# Reading a Binder Interface on UDP-Glucose 4-Epimerase

The target is UDP-glucose 4-epimerase from Candidatus Terasakiella magnetica, an enzyme that interconverts UDP-glucose and UDP-galactose. The sequence used here may be only one domain of it.

Target sequence: MFSVNLNALAECLDWSVQNGVKQFVYTSSGGIYGSGGNAFFEDDLLTVEGPLGYYLASKRCGELLVENYSKLMNVIILRPFFIYGKEQRADMLIPRLINKVRHHEPINLSGENGLKINPIHVSDAVRAMKSCLDLETSEKINLAGEEIMSLREIGNKIGQVLHKEPVFELDEQTANNDLIADITKMKTMLVKPEIIFKSAIEEFK

The site combines several target surfaces: a helix running from Asn5 to Trp15, a strand from Lys22 to Thr27, the neighboring tyrosines Tyr54 and Tyr55, a loop from Phe81 to Met92, and a helix from Val122 to Leu133.

The binder is a 71-residue minibinder. Its helix 1 lies against the target's first helix and the tyrosines, its helix 2 against the loop and the later helix, and its strand 2 pairs with the target strand.

Starting design: MSEESLEAAFRALDEAADEFEREAEDSPDSADANMLRDVRWALRELQKALEESGFRIYISPGGGVIVVVPN

Modelled complex:
Amino acid sequence: MFSVNLNALAECLDWSVQNGVKQFVYTSSGGIYGSGGNAFFEDDLLTVEGPLGYYLASKRCGELLVENYSKLMNVIILRPFFIYGKEQRADMLIPRLINKVRHHEPINLSGENGLKINPIHVSDAVRAMKSCLDLETSEKINLAGEEIMSLREIGNKIGQVLHKEPVFELDEQTANNDLIADITKMKTMLVKPEIIFKSAIEEFK
Amino acid sequence: MSEESLEAAFRALDEAADEFEREAEDSPDSADANMLRDVRWALRELQKALEESGFRIYISPGGGVIVVVPN
């Protein structure tokens, strides 16, 4: 798995140099920061830990490989966090939460408020990815939304739109750590998010 | 170096991503598993949006790679 994945990435990079590639964009993951209470900045130290440790390790190794090609071409490393939208699979985070509120099923919270995230709407994510194609310097950029919300806040906003009271269940034994991206660099260099979460949820009605 | 070699590398990246998603079934509520699926979906949406660009653009949604070549 690792050797096949890294060899394939190296082949893409070599091909790109030999063919005069304008931009090479590599999507990493916001998960490589680890988790914590403060927003992550692109210059923060990386911790490759979690349930998908091999996936995160592959992304960390991929970043290192891609970074070494920055002397030969423009490389953009995107670190996506949560992305959501109407056409997303029903078993993804936001669609799952919407279905739970719709059907009066409990949302599990680690602690009083649950995980804090700043998910980005897929239309804003696509705009940001397109904007990477115009960059003329190698960069590392977080990809996330403007609104930092706990799962309790997300559930409440969904409930307001659906006119249903969300149900919450506290799980004190689950240690969920926040996954918040600072998006100053994305807003400065790529795009400012346009979609408001509550407005986006109207599309799921 | 042919486009065939790039496409073969993209298939290998996509197969690796499929294996990561299968591994994610052991931790279905994992934030990392969700974000993996999210970015693969967003890259497919990008492919749809870029069909008429003035550049040759190659996207591997599974591998998380976008390559832009001037015409």
């Amino acid at each position: 798995m690792f050797s096949v994945n890294l060899n394939a990435l190296a082949e893409c990079l070599d091909w790109s140099v030999q063919n005069g590639v304008k931009q090479f964009v590599y999507t990493s993951s916001g998960g490589i920061y680890g988790s914590g209470g403060n927003a992550f900045f692109e210059d923060d130290l990386l911790t490759v830990e979690g349930p998908l440790g091999y996936y995160l390790a592959s992304k960390r190794c991929g970043e290192l490989l891609v970074e070494n090609y920055s002397k030969l071409m423009n490389v953009i490393i995107l670190r996506p966090f949560f992305i959501y939208g109407k056409e997303q699979r029903a078993d993804m985070l936001i669609p799952r939460l919407i279905n739970k509120v719709r059907h009066h099923e409990p949302i599990n919270l680690s602690g009083e408020n649950g995980l804090k995230i700043n998910p980005i709407h897929v239309s804003d994510a696509v705009r940001a990815m397109k904007s990477c194609l115009d960059l003329e310097t190698s960069e590392k950029i977080n990809l996330a939304g403007e609104e930092i919300m706990s799962l309790r806040e997300i559930g409440n906003k969904i409930g307001q739109v659906l006119h249903k009271e969300p149900v919450f269940e506290l799980d004190e034994q689950t240690a969920n750590n926040d996954l918040i991206a600072d998006i100053t660099k994305m807003k400065t260099m790529l795009v400012k998010p346009e979609i408001i979460f509550k407005s986006a949820i109207e599309e799921f009605k | 170096m042919s486009e065939e070699s790039l496409e073969a590398a993209f298939r290998a990246l996509d197969e690796a991503a499929d294996e990561f998603e299968r591994e994610a079934e052991d931790s279905p509520d994992s934030a990392d598993a969700n974000m993996l699926r999210d970015v693969r979906w967003a890259l497919r949406e990008l492919q749809k949006a870029l069909e008429e660009s003035g550049f040759r653009i190659y996207i591997s949604p599974g591998g998380g790679v976008i390559v832009v070549v001037p015409n």

Structures and outcomes alike are computed; no laboratory measurement of affinity supports them. Each step mutates the best design so far, and its mutations are carried forward only if predicted binding improves.

## Step 1: Asp38Glu + Leu43Trp + Ile66Leu

Would the Asp38Glu + Leu43Trp + Ile66Leu variant bind the target less well than the best design so far, here the starting design?

No, it is predicted to bind about as well, so the starting design stays. On binder helix 2, Asp38 hydrogen-bonds to target Gln88 and the backbone of Ile83; Glu38 keeps only the Ile83 bond but touches Phe82 and Met92. Trp43 adds Val25 and Thr27 to Leu43's contact with Met129. In strand 2, Leu66 keeps the backbone pairing with Val25. Gains and losses may simply offset each other.

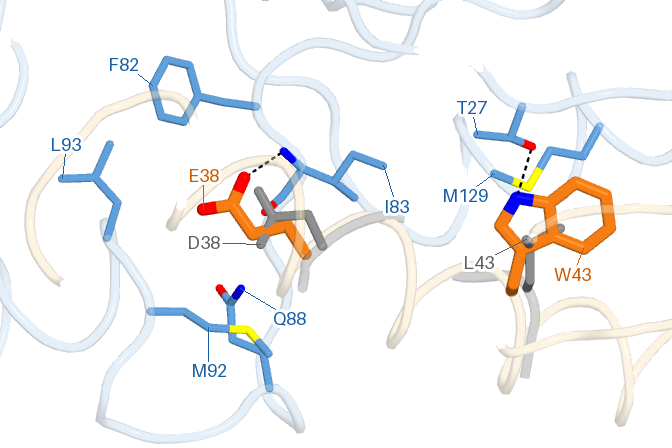
Asp38Glu and Leu43Trp, with the old side chains gray, the new ones orange and target residues including Thr27, Ile83, Gln88 and Met129 blue. Each close-up shows one of several predicted models, with close polar atoms joined by dashes; the description keeps to bonds found in a majority of the models.

## Step 2: Trp41Phe

In a hypothetical where the best design so far acquires Trp41Phe, which direction would binding move?

Upward, most likely, and by a large predicted margin; Phe41 is carried forward. Trp41, on binder helix 2, spans target residues Ile83, Tyr84, Gly85, Glu87, Gln88 and Val122. Phe41 gives up Ile83 and Tyr84 but keeps the rest. A shorter contact list does not explain a gain; perhaps a smaller aromatic ring simply fits this spot with less strain.

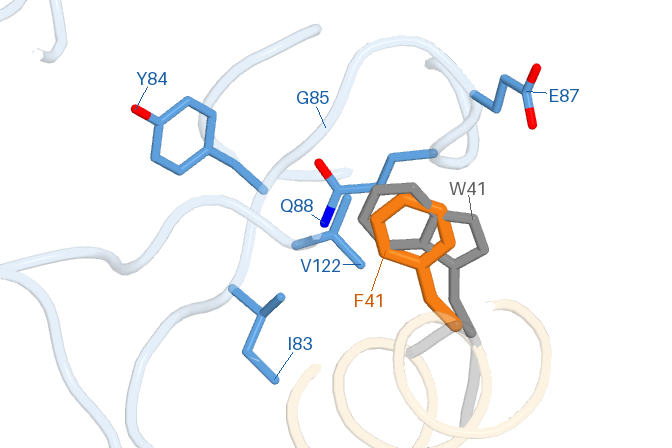
Trp41Phe beside target residues Ile83, Tyr84, Gly85, Glu87, Gln88 and Val122.

## Step 3: Leu13Ala + Phe20Met + Glu21Asp

Is the interaction with the target likely to be reinforced by Leu13Ala + Phe20Met + Glu21Asp?

No, it is likely undermined, and severely. All three residues sit on binder helix 1. Leu13 packs against target Asn5 and Ala8, which Ala13 only grazes. Phe20 covers Tyr54 and Tyr55, while Met20 reaches only Tyr55. Asp21 does gain a salt bridge with Arg89. The lost hydrophobic contact plausibly outweighs it, though the three mutations cannot be separated.

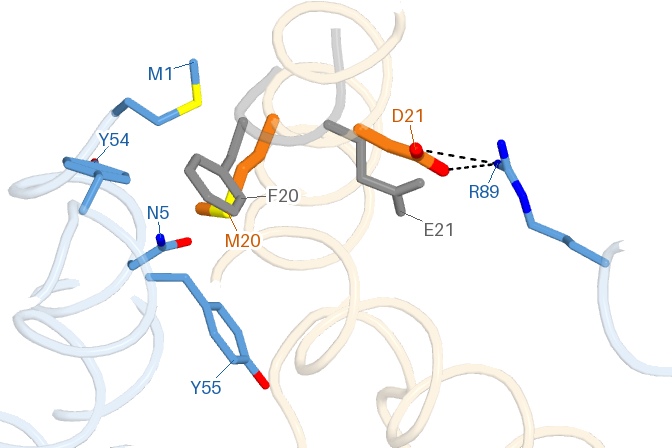
Phe20Met and Glu21Asp near target residues Met1, Asn5, Tyr54, Tyr55 and Arg89.

## Step 4: Ala9Val + Asp38Asn + Leu50Asp

For the Ala9Val + Asp38Asn + Leu50Asp variant, indicate the direction of any change in binding to the target.

Downward: binding is predicted to deteriorate greatly. Val9 keeps Ala9's contact with target Ala8 and adds Cys12. Asn38 loses the hydrogen bonds to Gln88 and the Ile83 backbone, making one to the Phe81 backbone instead. Asp50, in a loop, loses Leu50's packing on Lys130. The losses at 38 and 50 may both matter; the step cannot divide the blame.

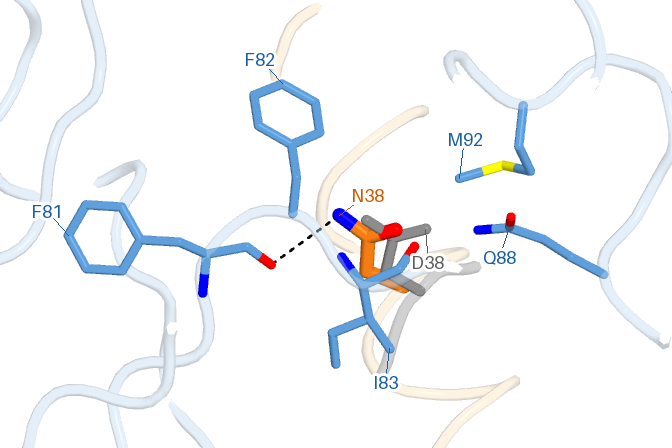
Asp38Asn near target residues Phe81, Phe82, Ile83, Gln88 and Met92.

## Step 5: Glu23Ile

Would the Glu23Ile variant bind the target less well than the best design so far?

Yes, far less well, according to the prediction. Glu23, on binder helix 1, only grazes target Met1, and Ile23 adds no more than a light touch on Leu52. Elsewhere, binder Met35 loses its packing on Gly31 and Tyr55. These contacts do not really account for so large a drop.

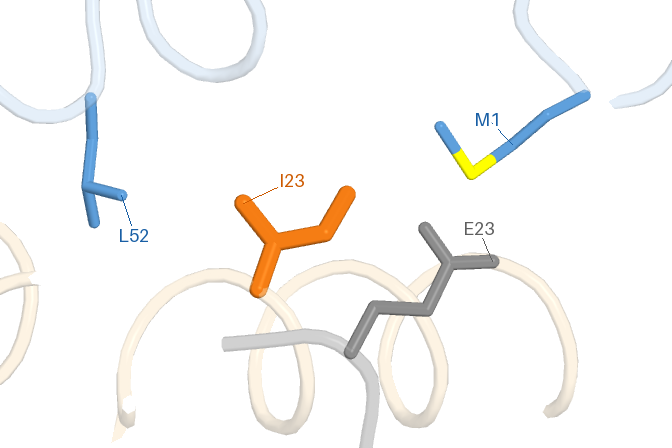
Glu23Ile near target residues Met1 and Leu52.

## Step 6: Asp38Glu

In a hypothetical where the best design so far acquires Asp38Glu, which direction would binding move?

Downward, most likely, by a plain predicted margin. This is one of the mutations from step 1, now alone and beside Phe41. Glu38 again keeps its hydrogen bond to the target's Ile83 backbone and loses the one to Gln88, while touching Phe82 and Met92. The charge is unchanged, so the extra length may be what suits this spot less.

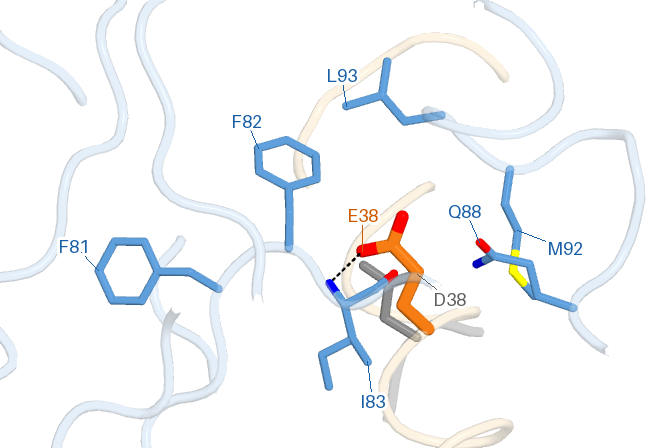
Asp38Glu near target residues Phe81, Phe82, Ile83, Gln88, Met92 and Leu93.

## Step 7: Val39Thr

Is the interaction with the target likely to be reinforced by Val39Thr?

No, it is likely undermined, to a plain degree. Val39, on binder helix 2, packs against target Thr27 and Pro80, and Thr39 touches the same pair. With the contacts unchanged and the size similar, the added polarity is a reasonable suspect.

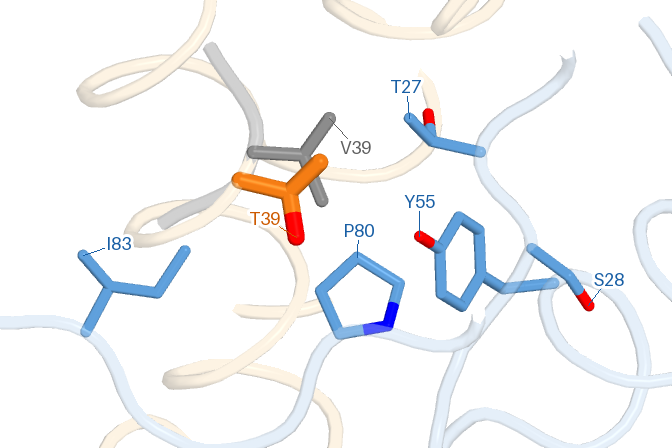
Val39Thr near target residues Thr27, Ser28, Tyr55, Pro80 and Ile83.

## Step 8: Ala16Asp

For the Ala16Asp variant, indicate the direction of any change in binding to the target.

Downward: binding is predicted to deteriorate plainly. Ala16, on binder helix 1, makes only light contact with target Met1, Asn5 and Tyr54. Asp16 gains hydrogen bonds to Asn5 and Tyr54, yet the prediction still falls. Taking a charged group out of water has a cost, which may exceed what those bonds return.

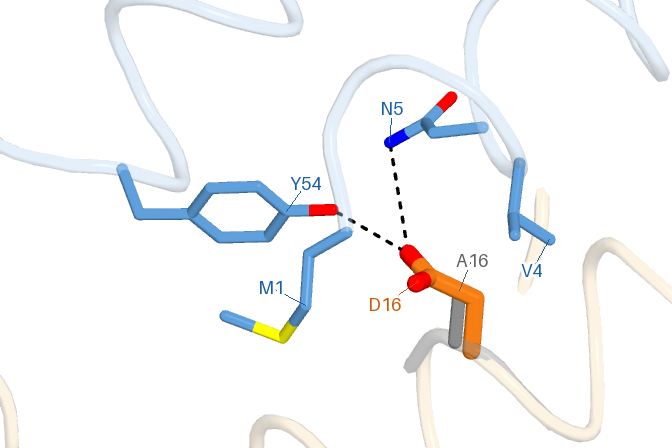
Ala16Asp near target residues Met1, Val4, Asn5 and Tyr54.

## Step 9: Ala49Leu

Would the Ala49Leu variant bind the target less well than the best design so far?

Yes, far less well, by prediction. Ala49, near the end of binder helix 2, grazes target Val126 and Lys130, and the larger Leu49 does no better. Meanwhile binder Asn34 loses Met92, and Met35 loses Gly31 and Tyr55. Perhaps the added bulk disturbs the fit without earning any contact of its own.

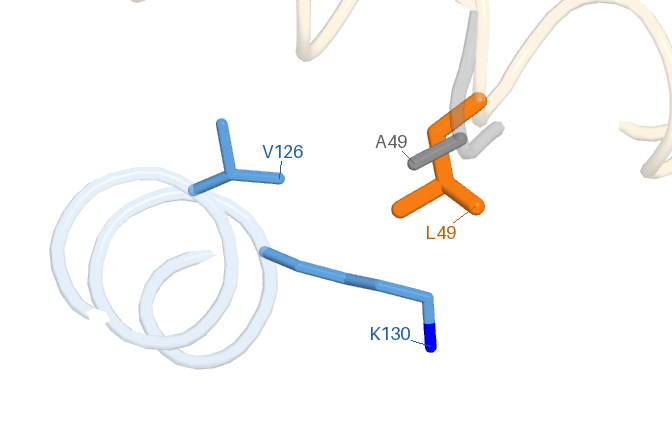
Ala49Leu near target residues Val126 and Lys130.

## Step 10: Asn34Asp + Arg37Leu + Leu46Ile

In a hypothetical where the best design so far acquires Asn34Asp + Arg37Leu + Leu46Ile, which direction would binding move?

Downward, most likely, by a plain predicted margin. All three lie on binder helix 2. Asp34 trades target Met92 for Phe82, Leu93 and a salt bridge with Arg96. Leu37 keeps Met92 but drops Arg37's packing on Arg89, a neighbor of like charge. Ile46 touches the same Val126, Met129 and Lys130 as Leu46. These local changes do not explain the decline.

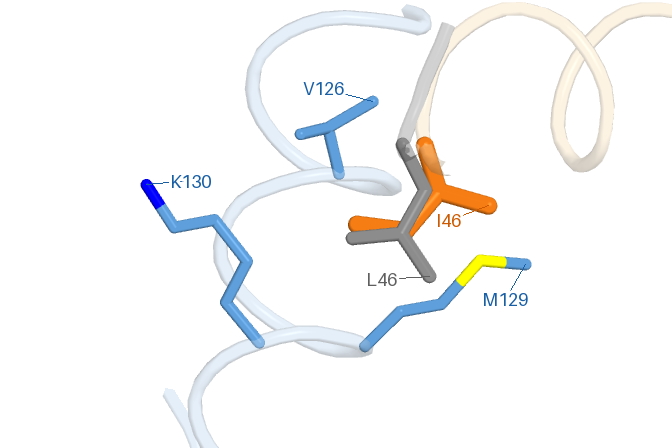
Leu46Ile near target residues Val126, Met129 and Lys130.

## Step 11: Phe20Ser

Is the interaction with the target likely to be reinforced by Phe20Ser?

No, it is likely undermined, and severely. Phe20, on binder helix 1, packs against target Tyr54 and Tyr55; Ser20 only brushes Tyr54. Salt bridges appear from binder Glu21 to Arg89 and from Asp29 to Arg96, but the prediction still drops. A small polar side chain probably cannot replace an aromatic one beside two tyrosines.

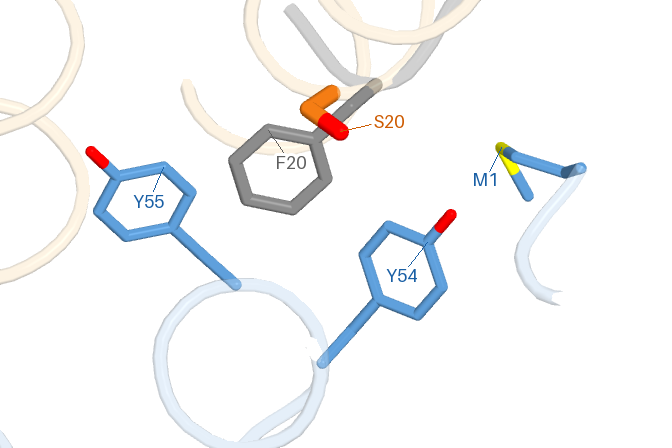
Phe20Ser near target residues Met1, Tyr54 and Tyr55.

## Step 12: Glu19Ala + Phe20Ser + Asp32Ile

For the Glu19Ala + Phe20Ser + Asp32Ile variant, indicate the direction of any change in binding to the target.

Downward: a large predicted deterioration. Ala19 still packs on target Met1, and Ile32, on binder helix 2, improves on Asp32's light touch by packing on Tyr55 and Leu56. Ser20 again loses most of the tyrosine contact. Since step 11 shows Phe20Ser alone to be very costly, it is probably a major cause here; the other two remain unjudged.

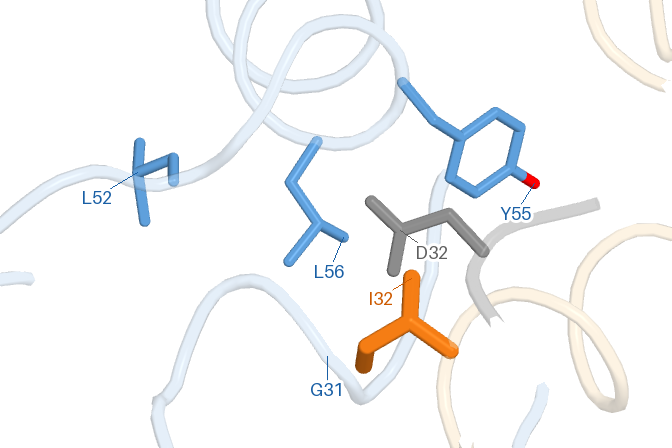
Asp32Ile near target residues Gly31, Leu52, Tyr55 and Leu56.

## Step 13: Leu13Gly + Leu50Tyr + Ile66Lys

Would the Leu13Gly + Leu50Tyr + Ile66Lys variant bind the target less well than the best design so far?

Yes, far less well, the prediction says. The model does not settle on a trustworthy placement, so no new contacts can be read. What is at stake is clear: Leu13 packs on target Asn5 and Ala8, Leu50 on Lys130, and Ile66 on Val25. Losing a hydrophobic side chain at 13 and adding a charge at 66 could both hurt, but nothing here separates them.

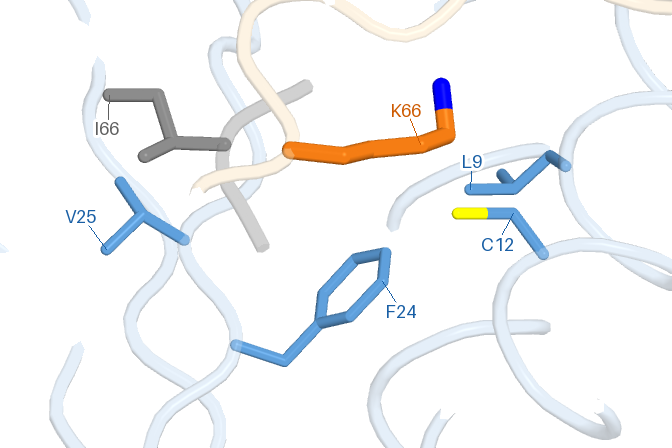
Ile66Lys near target residues Leu9, Cys12, Phe24 and Val25.

## Step 14: Leu6Lys + Glu19Leu + Ile66Phe

In a hypothetical where the best design so far acquires Leu6Lys + Glu19Leu + Ile66Phe, which direction would binding move?

Downward, most likely, and by a large predicted margin. On binder helix 1, Lys6 keeps target Trp15 but loses Cys12, and Leu19 merely grazes Met1, where Glu19 packs. Phe66 keeps the backbone pairing with Val25 and adds Met129 and Leu133. A charge replacing hydrophobic Leu6 is one plausible culprit, but not an isolated one.

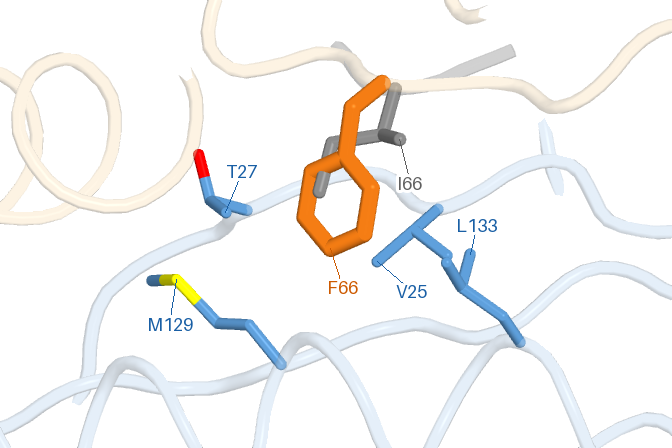
Ile66Phe near target residues Val25, Thr27, Met129 and Leu133.

## Step 15: Val39Ile + Lys48Glu + Pro61Asp

Is the interaction with the target likely to be reinforced by Val39Ile + Lys48Glu + Pro61Asp?

Yes, it is likely reinforced, to a plain degree, and all three mutations are carried forward. Ile39 stays on target Pro80 but leaves Thr27. Glu48 gives up Lys48's salt bridge with Glu87, and position 61 has no steady contact before or after. Elsewhere, binder Asp29 gains a salt bridge with Arg96, and Asp32 hydrogen-bonds to the backbone of Tyr54 and Tyr55. Those gains may help, but which mutation matters is unknown.

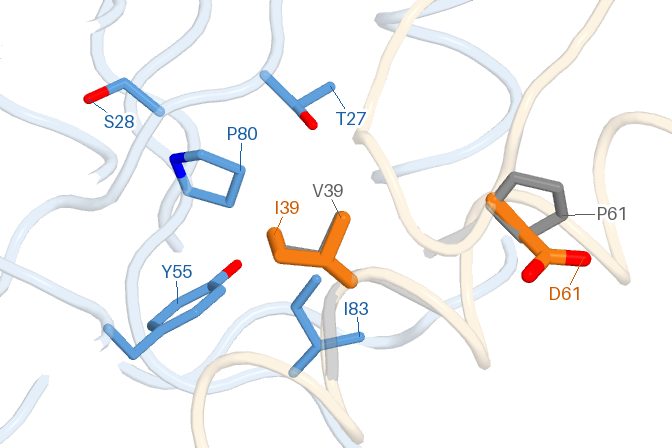
Val39Ile and Pro61Asp, with target residues Thr27, Ser28, Tyr55, Pro80 and Ile83.

## Step 16: Phe20Trp + Phe41Met + Gly64Ala

For the Phe20Trp + Phe41Met + Gly64Ala variant, indicate the direction of any change in binding to the target.

Downward: binding is predicted to deteriorate greatly. Trp20 keeps target Tyr54 and Tyr55 and adds Asn5 and Ser58. Met41 regains Ile83 and Tyr84 but loses Gly85 and Glu87. Ala64, in strand 2, loses Gly64's backbone hydrogen bonds with Thr27. That last loss is a likely contributor, though the mutations come together.

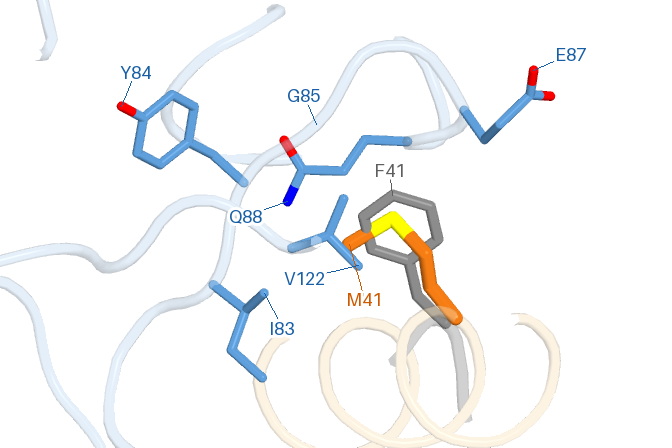
Phe41Met near target residues Ile83, Tyr84, Gly85, Glu87, Gln88 and Val122.

## Step 17: Glu21Asp + Ala42Tyr + Ala49Ser

Would the Glu21Asp + Ala42Tyr + Ala49Ser variant bind the target less well than the best design so far?

Yes, plainly less well, by prediction. Position 21 has no steady contact either way. On binder helix 2, Tyr42 swaps target Met129 for Ile83, Ala125 and Val126, and Ser49 gains a hydrogen bond to Lys130. However, Asp32 loses its hydrogen bonds to the backbone of Tyr54 and Tyr55. Tyr42's bulk may shift the helix, but that is only a guess.

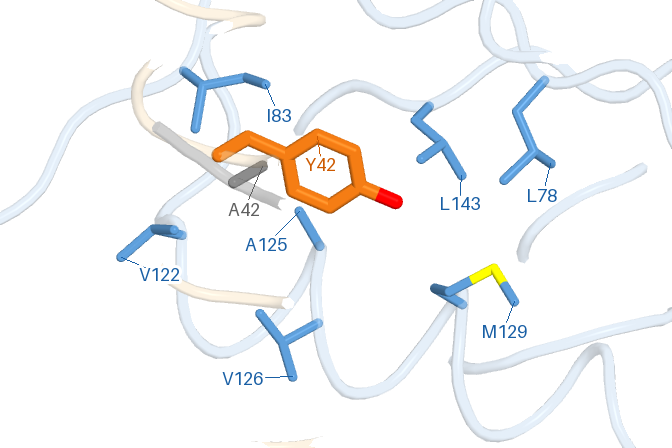
Ala42Tyr near target residues including Ile83, Val122, Ala125, Val126 and Met129.

## Step 18: Leu36Phe

In a hypothetical where the best design so far acquires Leu36Phe, which direction would binding move?

Downward, most likely, by a plain predicted margin. Leu36, on binder helix 2, packs on target Tyr55, and so does Phe36. Binder Arg37 gains a salt bridge with Asp91, while Met35 loses Gly31. The contacts do not explain the decline; the larger ring may fit less easily.

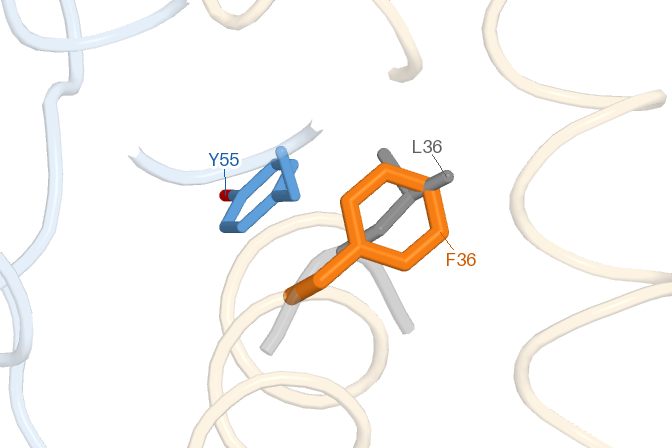
Leu36Phe near target residue Tyr55.

## The best design and what the target wants

The best design overall is the one from step 15, carrying Trp41Phe, Val39Ile, Lys48Glu and Pro61Asp. It is predicted to bind far better than the starting design.

Final design: MSEESLEAAFRALDEAADEFEREAEDSPDSADANMLRDIRFALRELQEALEESGFRIYISDGGGVIVVVPN

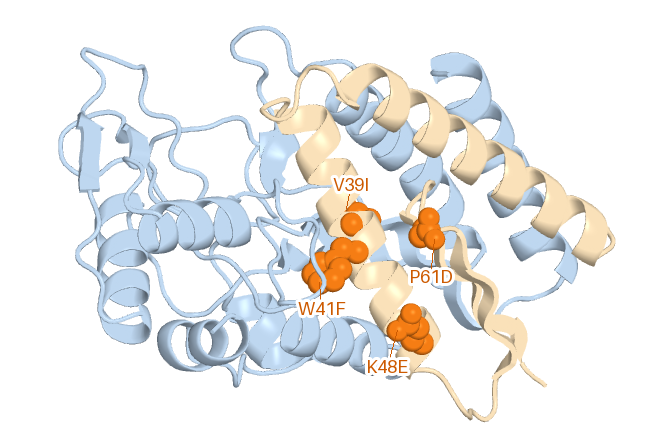
The whole final complex, target pale blue and binder pale orange, with the side chains that differ from the start as orange spheres.

The predictions favor a binder that meets this target with three elements. On helix 1, position 20 wants an aromatic side chain against Tyr54 and Tyr55: serine alone is very costly, and phenylalanine is the safest choice, since tryptophan was tried only in company. Leucines at 6 and 13 supply hydrophobic contact with the target's first helix, though their replacements were never tested alone.

On helix 2, position 41 favors phenylalanine over tryptophan against the loop and Val122. Position 38 favors aspartate, which reaches both Gln88 and the Ile83 backbone. Position 39 seems to want a purely hydrophobic side chain near Pro80: threonine weakens the prediction, while isoleucine appears in an improved trio. Leucine suits position 36.

On strand 2, Gly64 and Ile66 pair with the backbone of Thr27 and Val25, and keeping both looks prudent.

What to avoid is bulk or charge where the binder only grazes the target: Ala49Leu and Ala16Asp both lower the prediction, as does a hydrophobic residue at 23. A new hydrogen bond or salt bridge is no guarantee of a gain.